Interviewer: The target is the DUF1330 domain-containing protein from Dietzia: MTVRLCVLLWPYPGREGALLRYENRVLPLIAEHGGTVCSRDQVLRESDADPSEVQRIDFPDARALDAFMSDPRRIRLEHEREASIARTDVLRLA

The starting nanobody, numbered sequentially along its chain, is: QVQLQESGGGLVQAGGSLRLSCTTSGRTLSNSIMSWFRQAPGEEREFVGAISPNGKYKDYADSVKGRFTISRDNAKNTFYLQMNSLKTEDTAVYYCAAYIPNRRVYGGQYKYWGQGTQVTVSS

Predicted complex (target, then binder):
Amino acid sequence: MTVRLCVLLWPYPGREGALLRYENRVLPLIAEHGGTVCSRDQVLRESDADPSEVQRIDFPDARALDAFMSDPRRIRLEHEREASIARTDVLRLA
Amino acid sequence: QVQLQESGGGLVQAGGSLRLSCTTSGRTLSNSIMSWFRQAPGEEREFVGAISPNGKYKDYADSVKGRFTISRDNAKNTFYLQMNSLKTEDTAVYYCAAYIPNRRVYGGQYKYWGQGTQVTVSS
């Protein structure tokens, strides 16, 4: 069954550009596993309590999501992620 | 718990080869991504390579591509780094790392590090 995700991303203070650069590098891997980045929206933040970016991502099934999560190319980017993204929330949608 | 142990480090002449091993205890890591990182004195850890759980997909840092090969033997819970054509700039402490899925959070994972093994390449 389709896996429909909503991803909320919070950068560390001053690291908004780094978050964008990281996401620009990691999101193309989703398509290689049959996933779709349906939308990617920058948030008009009112405070640090708000995420800076919201993404809608679909995978055709749980195996495709697992394959993306198991892609070693994500690990190459892990240092950039840790330096830029303070918090990630992932919601599975109906 | 997961404990990772590297071995096979040592002193080697430039142009030589070494094979590093990473063994695990506690639980099987057949569902994990395994990775090698390295750290020279005064530098940050840098990515060397990673291998998917089933061994099918591999990725390497540009600085080692074509010279280093990562592999795994899931039956032995062992991961390898074959290093050929070694250069003095490859001198570092080498670490293995395991990335294990967190089944309670979509897309989540746990990360575990080994203790490291020294590789010294002399000219």

Designer: All structures and outcomes here are computed, and it would take experiments to confirm them.

Interviewer: The first candidate has valine in place of Ile51 and tryptophan in place of Asp59, both in CDR2. Ile51 grazes the target's Pro72, while Asp59 touches Pro72 and Arg73 and forms a salt bridge with Arg76. How does it fare?

Designer: It ranks far worse, with no reliable pose, so the starting design remains the parent. Losing the salt bridge is a plausible cause, though the two substitutions cannot be separated here.

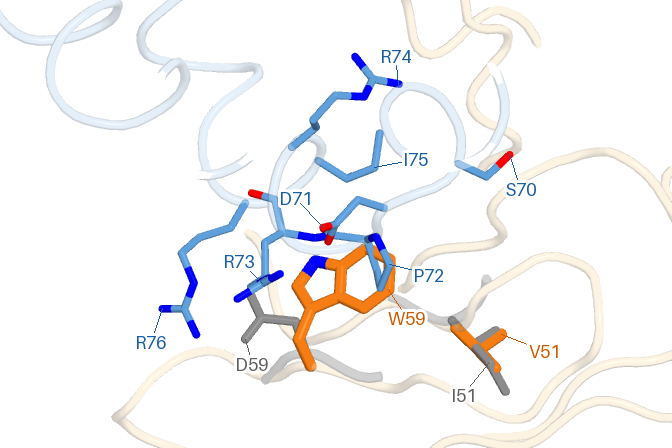
Valine in place of Ile51 and tryptophan in place of Asp59, overlaid on the parent's pose, with old side chains gray, new ones orange and target residues, including Pro72, Arg73 and Arg76, blue. Throughout, dashed lines are the polar contacts of just the one model drawn; the text counts only contacts that most of the models share.

Interviewer: What about phenylalanine in place of Tyr57 in CDR2, with isoleucine in place of Gly107 in CDR3? Tyr57 rests on the target's Pro72, and Gly107 just brushes its Met69.

Designer: The pair is computed to be unfavorable and is dropped. The binder's placement is uncertain, so contacts cannot tell us whether the missing hydroxyl or the added bulk matters.

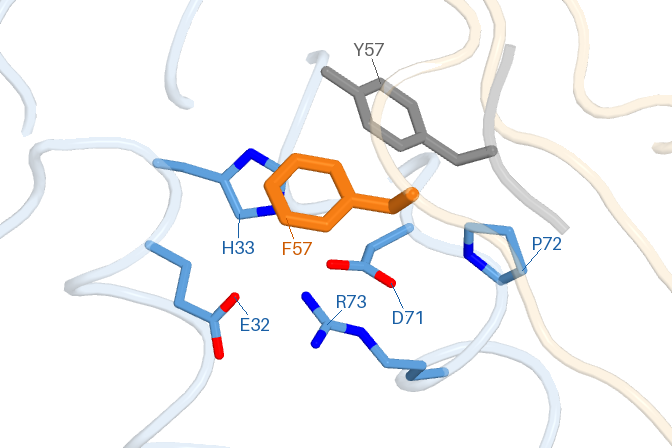
Phenylalanine in place of Tyr57, near the target's His33, Pro72 and Arg73.

Interviewer: Lys111 in CDR3 forms a salt bridge with the target's Glu82. What does histidine in its place do?

Designer: It ranks worse and yields no dependable pose. Histidine is shorter and mostly uncharged, so it probably pairs poorly with the glutamate. Lysine stays.

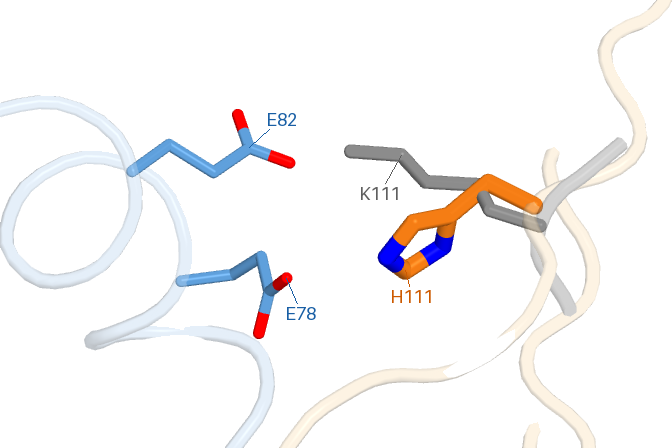
Histidine in place of Lys111, overlaid on the parent's pose beside the target's Glu78 and Glu82.

Interviewer: And tyrosine in place of Ser52, a CDR2 residue in faint contact with the target's Ser70 and Pro72?

Designer: That ranks far worse than the parent. No trustworthy pose emerges, but I suspect a large ring cannot fit where serine sits so near the target.

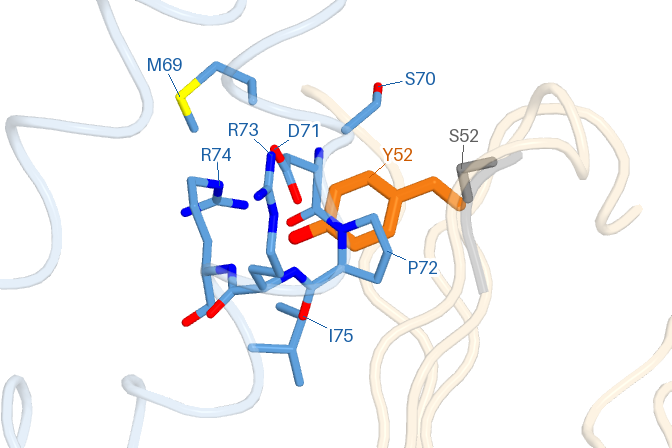
Tyrosine in place of Ser52, overlaid on the parent's pose near the target's Ser70 and Pro72.

Interviewer: Tyr106 in CDR3 lies against the target's Leu65 and Arg92, and hydrogen bonds to that arginine. What happens with phenylalanine in its place?

Designer: It ranks better and becomes the parent. The pose shifts, and the ring settles among the target's Leu5, Val7, Leu65, Phe68, Met69 and Val90, while its backbone hydrogen bonds to Arg74 and Arg81. Shedding the hydroxyl probably lets it enter this hydrophobic pocket without burying a polar group. Elsewhere, the binder's Tyr99 gains hydrogen bonds to the target's Arg74 and Glu78, while framework residues lose contacts with Ile75 and His79.

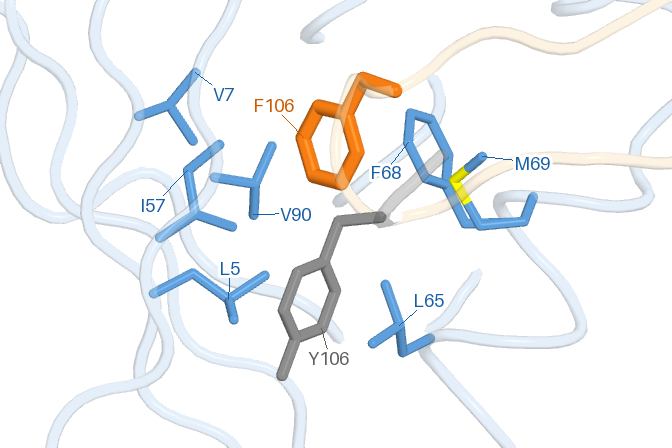
Phenylalanine in place of Tyr106, with the old binder overlaid on the new pose, among the target's Leu5, Leu65, Phe68 and Val90.

Interviewer: In this parent, Asp59 still pairs with the target's Arg76. How does tryptophan in place of Asp59 do alone?

Designer: It is computed to be strongly unfavorable, with no credible pose, so aspartate stays. This substitution is damaging by itself, probably because a bulky neutral ring cannot replace the charge pair.

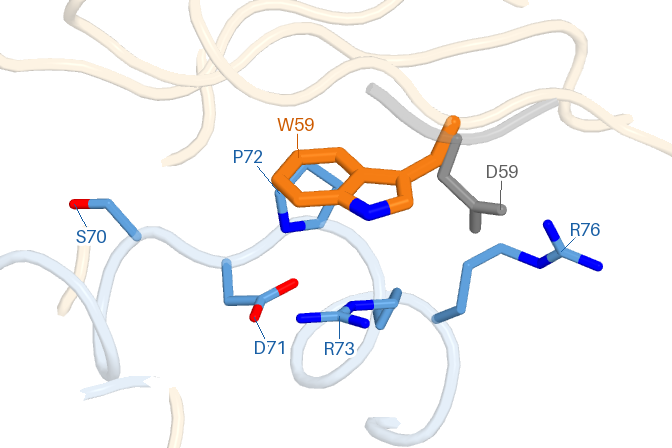
Tryptophan in place of Asp59, overlaid on the parent's pose by the target's Pro72, Arg73 and Arg76.

Interviewer: Consider asparagine in place of Val105, a CDR3 residue whose backbone hydrogen bonds to the target's Arg81.

Designer: The ranking is about level, and the parent stands. Asparagine keeps that bond, which needs no particular side chain, and touches the target's Thr88. Losses elsewhere, including the contact between binder Phe106 and target Leu65, may offset any gain.

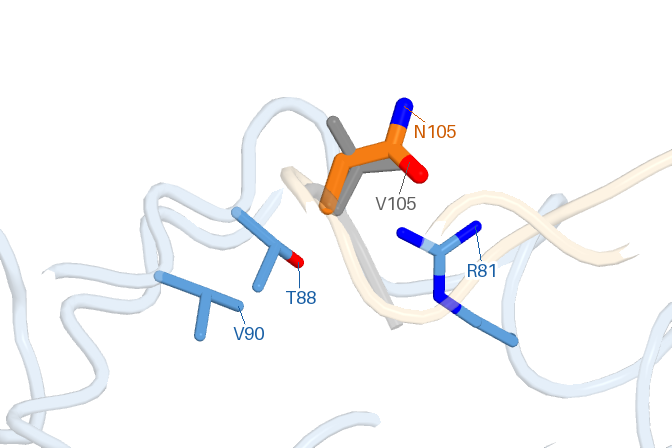
Asparagine in place of Val105, with the target's Arg81, Thr88 and Val90.

Interviewer: What about leucine in place of Val105 together with glutamine in place of Phe106? Both old residues bond to the target's Arg81 through their backbones, and Phe106 occupies the pocket.

Designer: This candidate ranks far worse and is set aside. It cannot be placed with confidence. A polar amide is likely a poor match for the hydrophobic pocket, although the leucine may contribute.

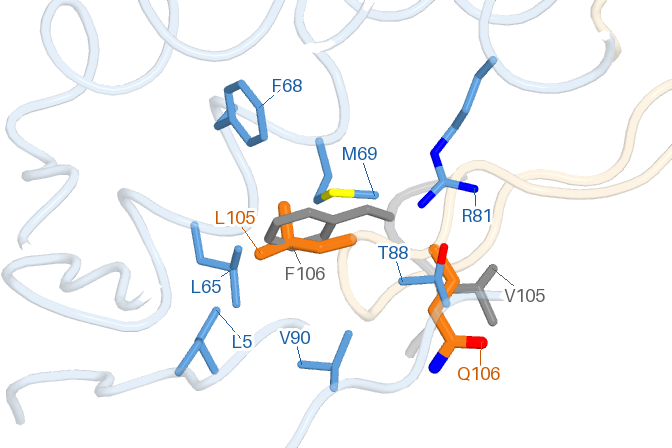
Leucine in place of Val105 and glutamine in place of Phe106, near the target's Leu5, Phe68, Arg81 and Val90.

Interviewer: Next is phenylalanine in place of Tyr99 with glutamate in place of Gly108, both in CDR3. Tyr99 touches the target's Ile75 and Glu78 and hydrogen bonds to Arg74 and Glu78. The backbone of Gly108 also bonds to Glu78.

Designer: Together they are computed to be favorable, and both pass into the parent. Phe99 keeps the contact with Ile75, and Glu108 forms a salt bridge with the target's Arg81. The framework's Phe37 and Phe47 also return to Ile75. The charge pair and restored packing may outweigh the lost hydrogen bonds, but neither substitution can take the credit alone.

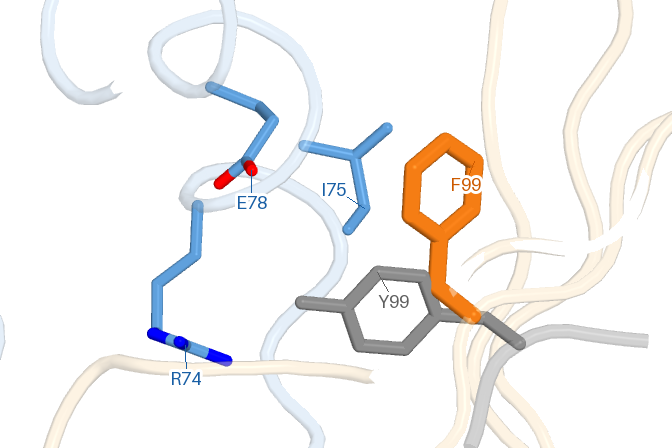
Phenylalanine in place of Tyr99, beside the target's Arg74, Ile75 and Glu78.

Interviewer: Suppose CDR3 has isoleucine in place of Pro101 and tyrosine in place of Phe106. Pro101 leans on the target's Met69, and Phe106 now reaches its Ile57 and Phe59 within the pocket.

Designer: That ranks worse, so neither is kept. Isoleucine still meets Met69, while tyrosine regains the hydrogen bond to the target's Arg92 and loses Ile57, Phe59 and Phe68, among others. This fits the idea that the hydroxyl holds the ring partly outside the pocket, though removing proline could also loosen the loop.

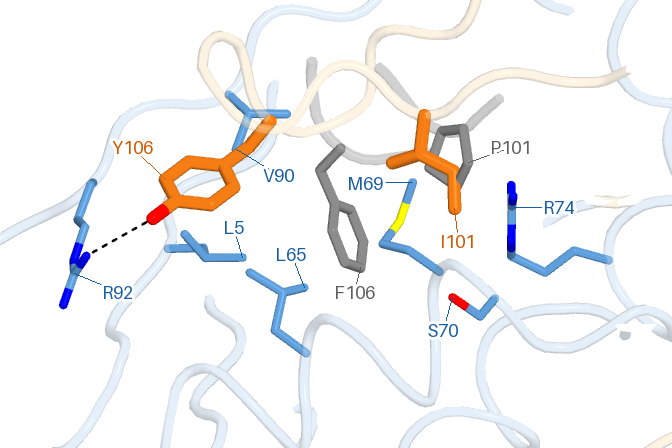
Isoleucine in place of Pro101 and tyrosine in place of Phe106, with the target's Leu65, Met69 and Arg92.

Interviewer: Phe99 sits against the target's Ile75. What does glycine in its place do?

Designer: The change is computed to be unfavorable, and phenylalanine stays. Glycine makes no lasting contact, and the binder's Phe37 also leaves Ile75. The ring probably helps hold together the hydrophobic cluster around that isoleucine.

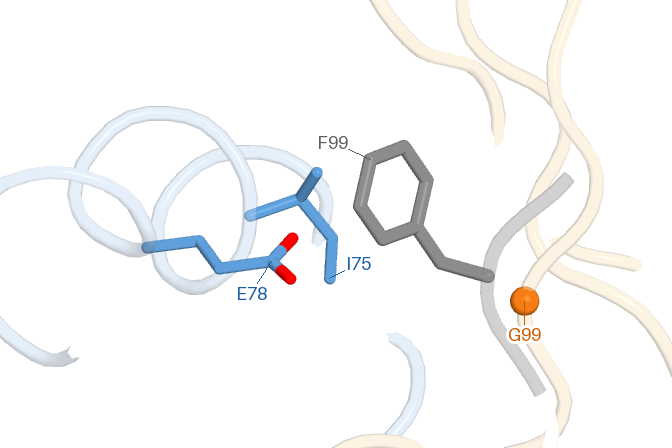
Glycine in place of Phe99, near the target's Ile75 and Glu78.

Interviewer: How about tyrosine in place of Gln109, which hydrogen bonds from CDR3 to the target's Arg74 and Glu78?

Designer: This one ranks better and is the new parent. Tyrosine keeps a bond to Arg74, lies against the target's Met69 and Ile75, and hydrogen bonds to the Met69 backbone. The binder's Phe106 also trades the target's Ile30 for Val7. A ring with a polar tip seems to suit a spot offering both nonpolar surface and hydrogen bond partners.

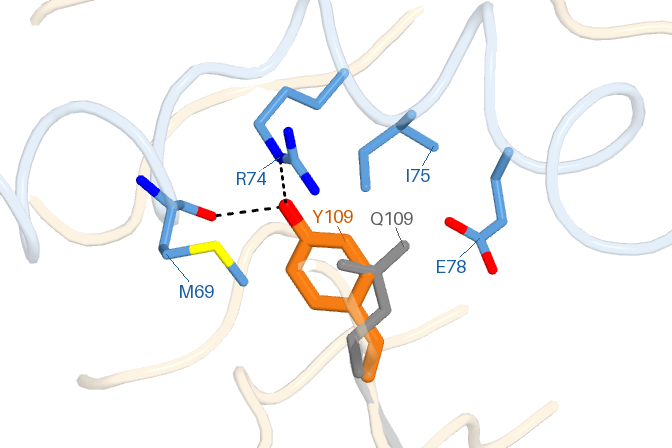
Tyrosine in place of Gln109, with the target's Met69, Arg74, Ile75 and Glu78.

Interviewer: Take leucine in place of Ile51 with arginine in place of Asp59. Ile51 skims the target's Pro72, and Asp59 touches Pro72 and Arg73 while pairing with Arg76.

Designer: The candidate ranks worse and is dropped. Leucine is as peripheral as isoleucine was. Arginine still meets Pro72 and Arg73, but the salt bridge disappears, as does the backbone hydrogen bond from the binder's Tyr60 to Arg76. Those losses are the likelier cause.

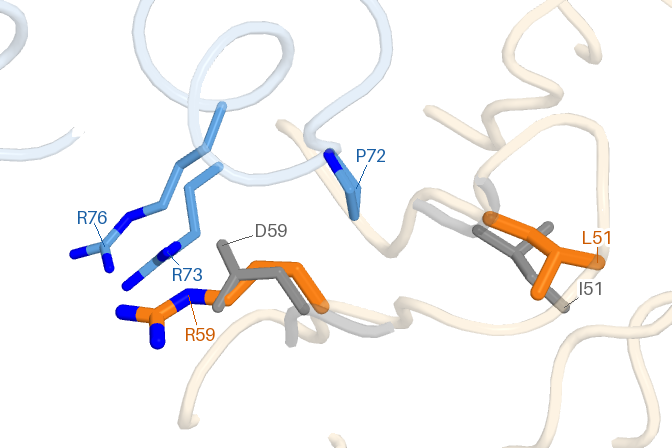
Leucine in place of Ile51 and arginine in place of Asp59, by the target's Pro72, Arg73 and Arg76.

Interviewer: And asparagine in place of Lys58, a CDR2 residue that scarcely reaches the target's Pro72?

Designer: It ranks about the same, and the parent is retained. Asparagine makes the same marginal contact, suggesting that this side chain contributes little to the interface.

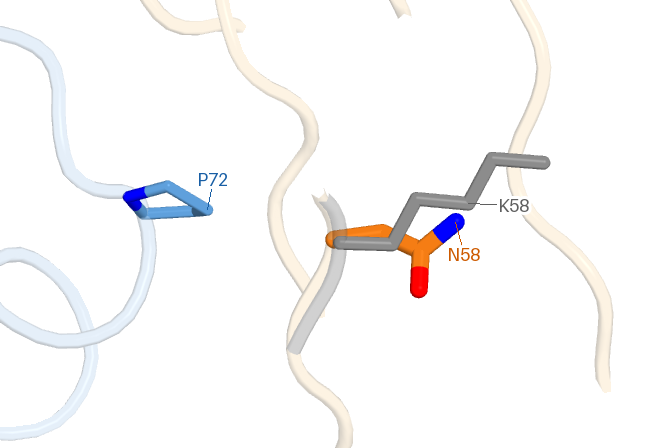
Asparagine in place of Lys58, near the target's Pro72.

Interviewer: What happens with alanine in place of Ile33 in CDR1 and threonine in place of Glu108? Ile33 covers the target's Ser70, Pro72 and Ile75, and Glu108 pairs with its Arg81.

Designer: They are computed to be strongly unfavorable, and neither is kept. Alanine reaches only Ser70, and the binder's Phe37, Ala50 and Phe99 all lose Ile75. Threonine exchanges the salt bridge for hydrogen bonds to the target's Arg74 and Glu78, which apparently cannot make up for these losses.

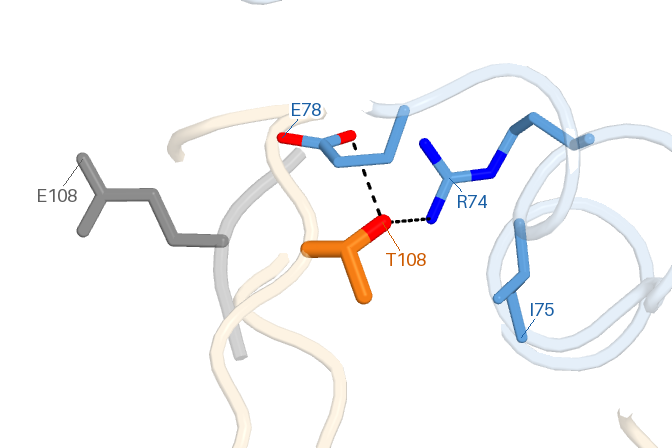
Threonine in place of Glu108, with the old binder overlaid on the new pose, near the target's Arg74, Ile75 and Glu78.

Interviewer: Starting from those same contacts, what about alanine in place of Ile33 with tyrosine in place of Glu108?

Designer: That also ranks far worse, leaving the parent unchanged. Tyrosine hydrogen bonds to the target's Arg74 and Met69 backbone and touches Glu78, without a salt bridge. Alanine again reaches only Ser70, and the binder's Phe37, Phe47 and Ala50 lose Ile75. The shared alanine is suspect, but both candidates also remove the glutamate, so the cause is unresolved.

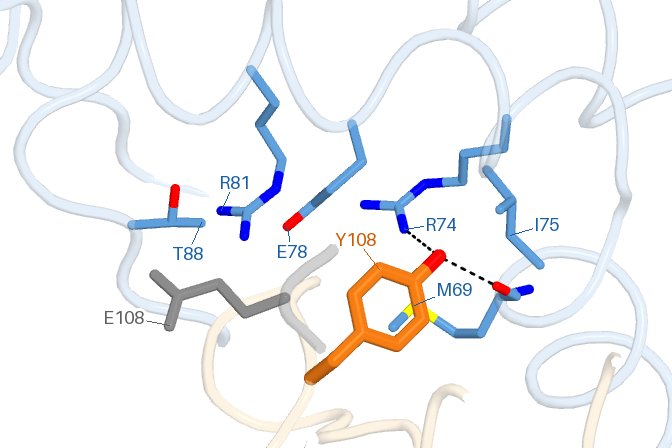
Tyrosine in place of Glu108, with the target's Met69, Arg74, Glu78 and Arg81.

Interviewer: How does arginine in place of Asp59, the partner of the target's Arg76, fare by itself?

Designer: It ranks far worse, so aspartate remains. Contacts with the target's Pro72 and Arg73 persist, but a positive charge now sits near Arg76, and the binder's Tyr60 loses its backbone bond there. Repulsion probably replaces attraction. That close approach is not seen in the version with leucine at 51, though the contacts do not explain how leucine would soften the penalty.

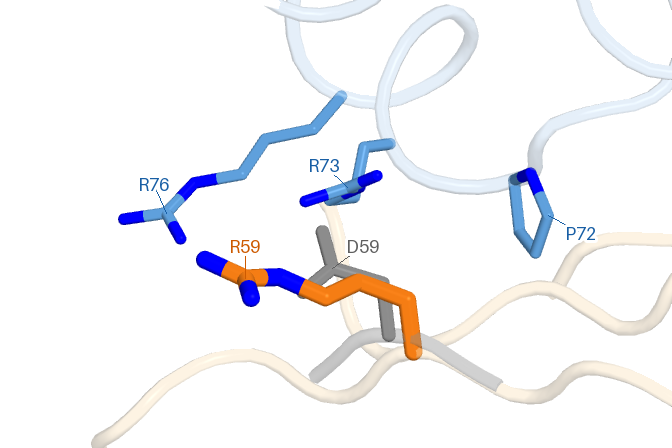
Arginine in place of Asp59, beside the target's Pro72, Arg73 and Arg76.

Interviewer: What about tryptophan in place of Phe99 and glutamine in place of Gly107? Phe99 touches the target's Ile75, and the Gly107 backbone hydrogen bonds to its Arg74 and Arg81.

Designer: The pair ranks worse and is not adopted. Tryptophan keeps Ile75 and adds the target's Glu78, but the binder's Lys111 loses its salt bridge with that glutamate. Glutamine rests against Arg74 without either backbone bond. The loop may need glycine's flexibility, or the larger ring may displace the lysine.

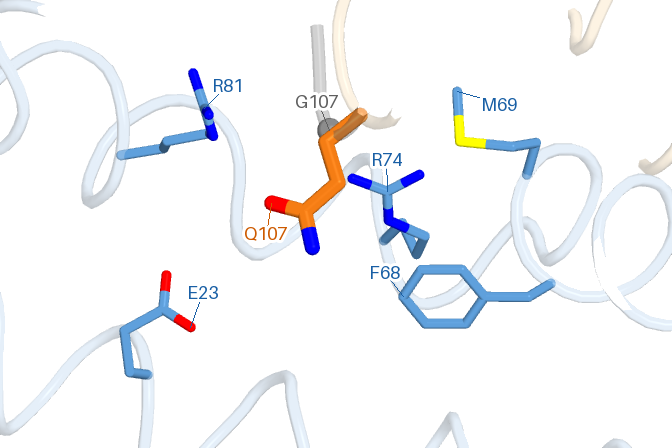
Glutamine in place of Gly107, near the target's Met69, Arg74 and Arg81.

Interviewer: Which design comes out best overall?

Designer: The one with phenylalanine in place of both Tyr99 and Tyr106, glutamate in place of Gly108 and tyrosine in place of Gln109. It ranks far better than the start, and its interface is predicted with confidence.

Its sequence is: QVQLQESGGGLVQAGGSLRLSCTTSGRTLSNSIMSWFRQAPGEEREFVGAISPNGKYKDYADSVKGRFTISRDNAKNTFYLQMNSLKTEDTAVYYCAAFIPNRRVFGEYYKYWGQGTQVTVSS

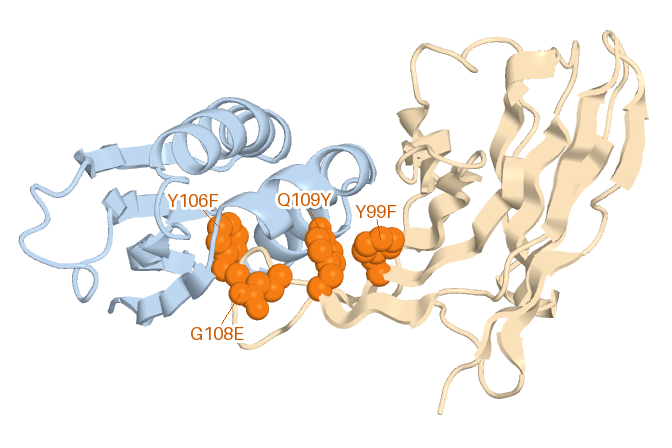
The whole final complex, with the target pale blue, the binder pale orange and side chains that differ from the start as orange spheres.

Interviewer: So what does this target want from a binder?

Designer: The predictions favor phenylalanine at binder position 106, in the pocket lined by the target's Leu5, Leu65, Phe68 and Val90. They favor hydrophobic cover for the target's Ile75, supplied by the binder's Ile33, Phe37, Phe47 and Phe99, with tyrosine at 109 adding both packing and hydrogen bonds. Around this core, the preferred designs match charges: binder Asp59 with target Arg76, Glu108 with Arg81, and Lys111 with Glu78 and Glu82.

They disfavor a polar group at binder position 106, a bulky or positive residue at 59, a large ring at 52, glycine at 99 and histidine at 111. Keeping Ile33 and Gly107 also looks prudent, though that evidence, like the case for Glu108, comes only from paired substitutions.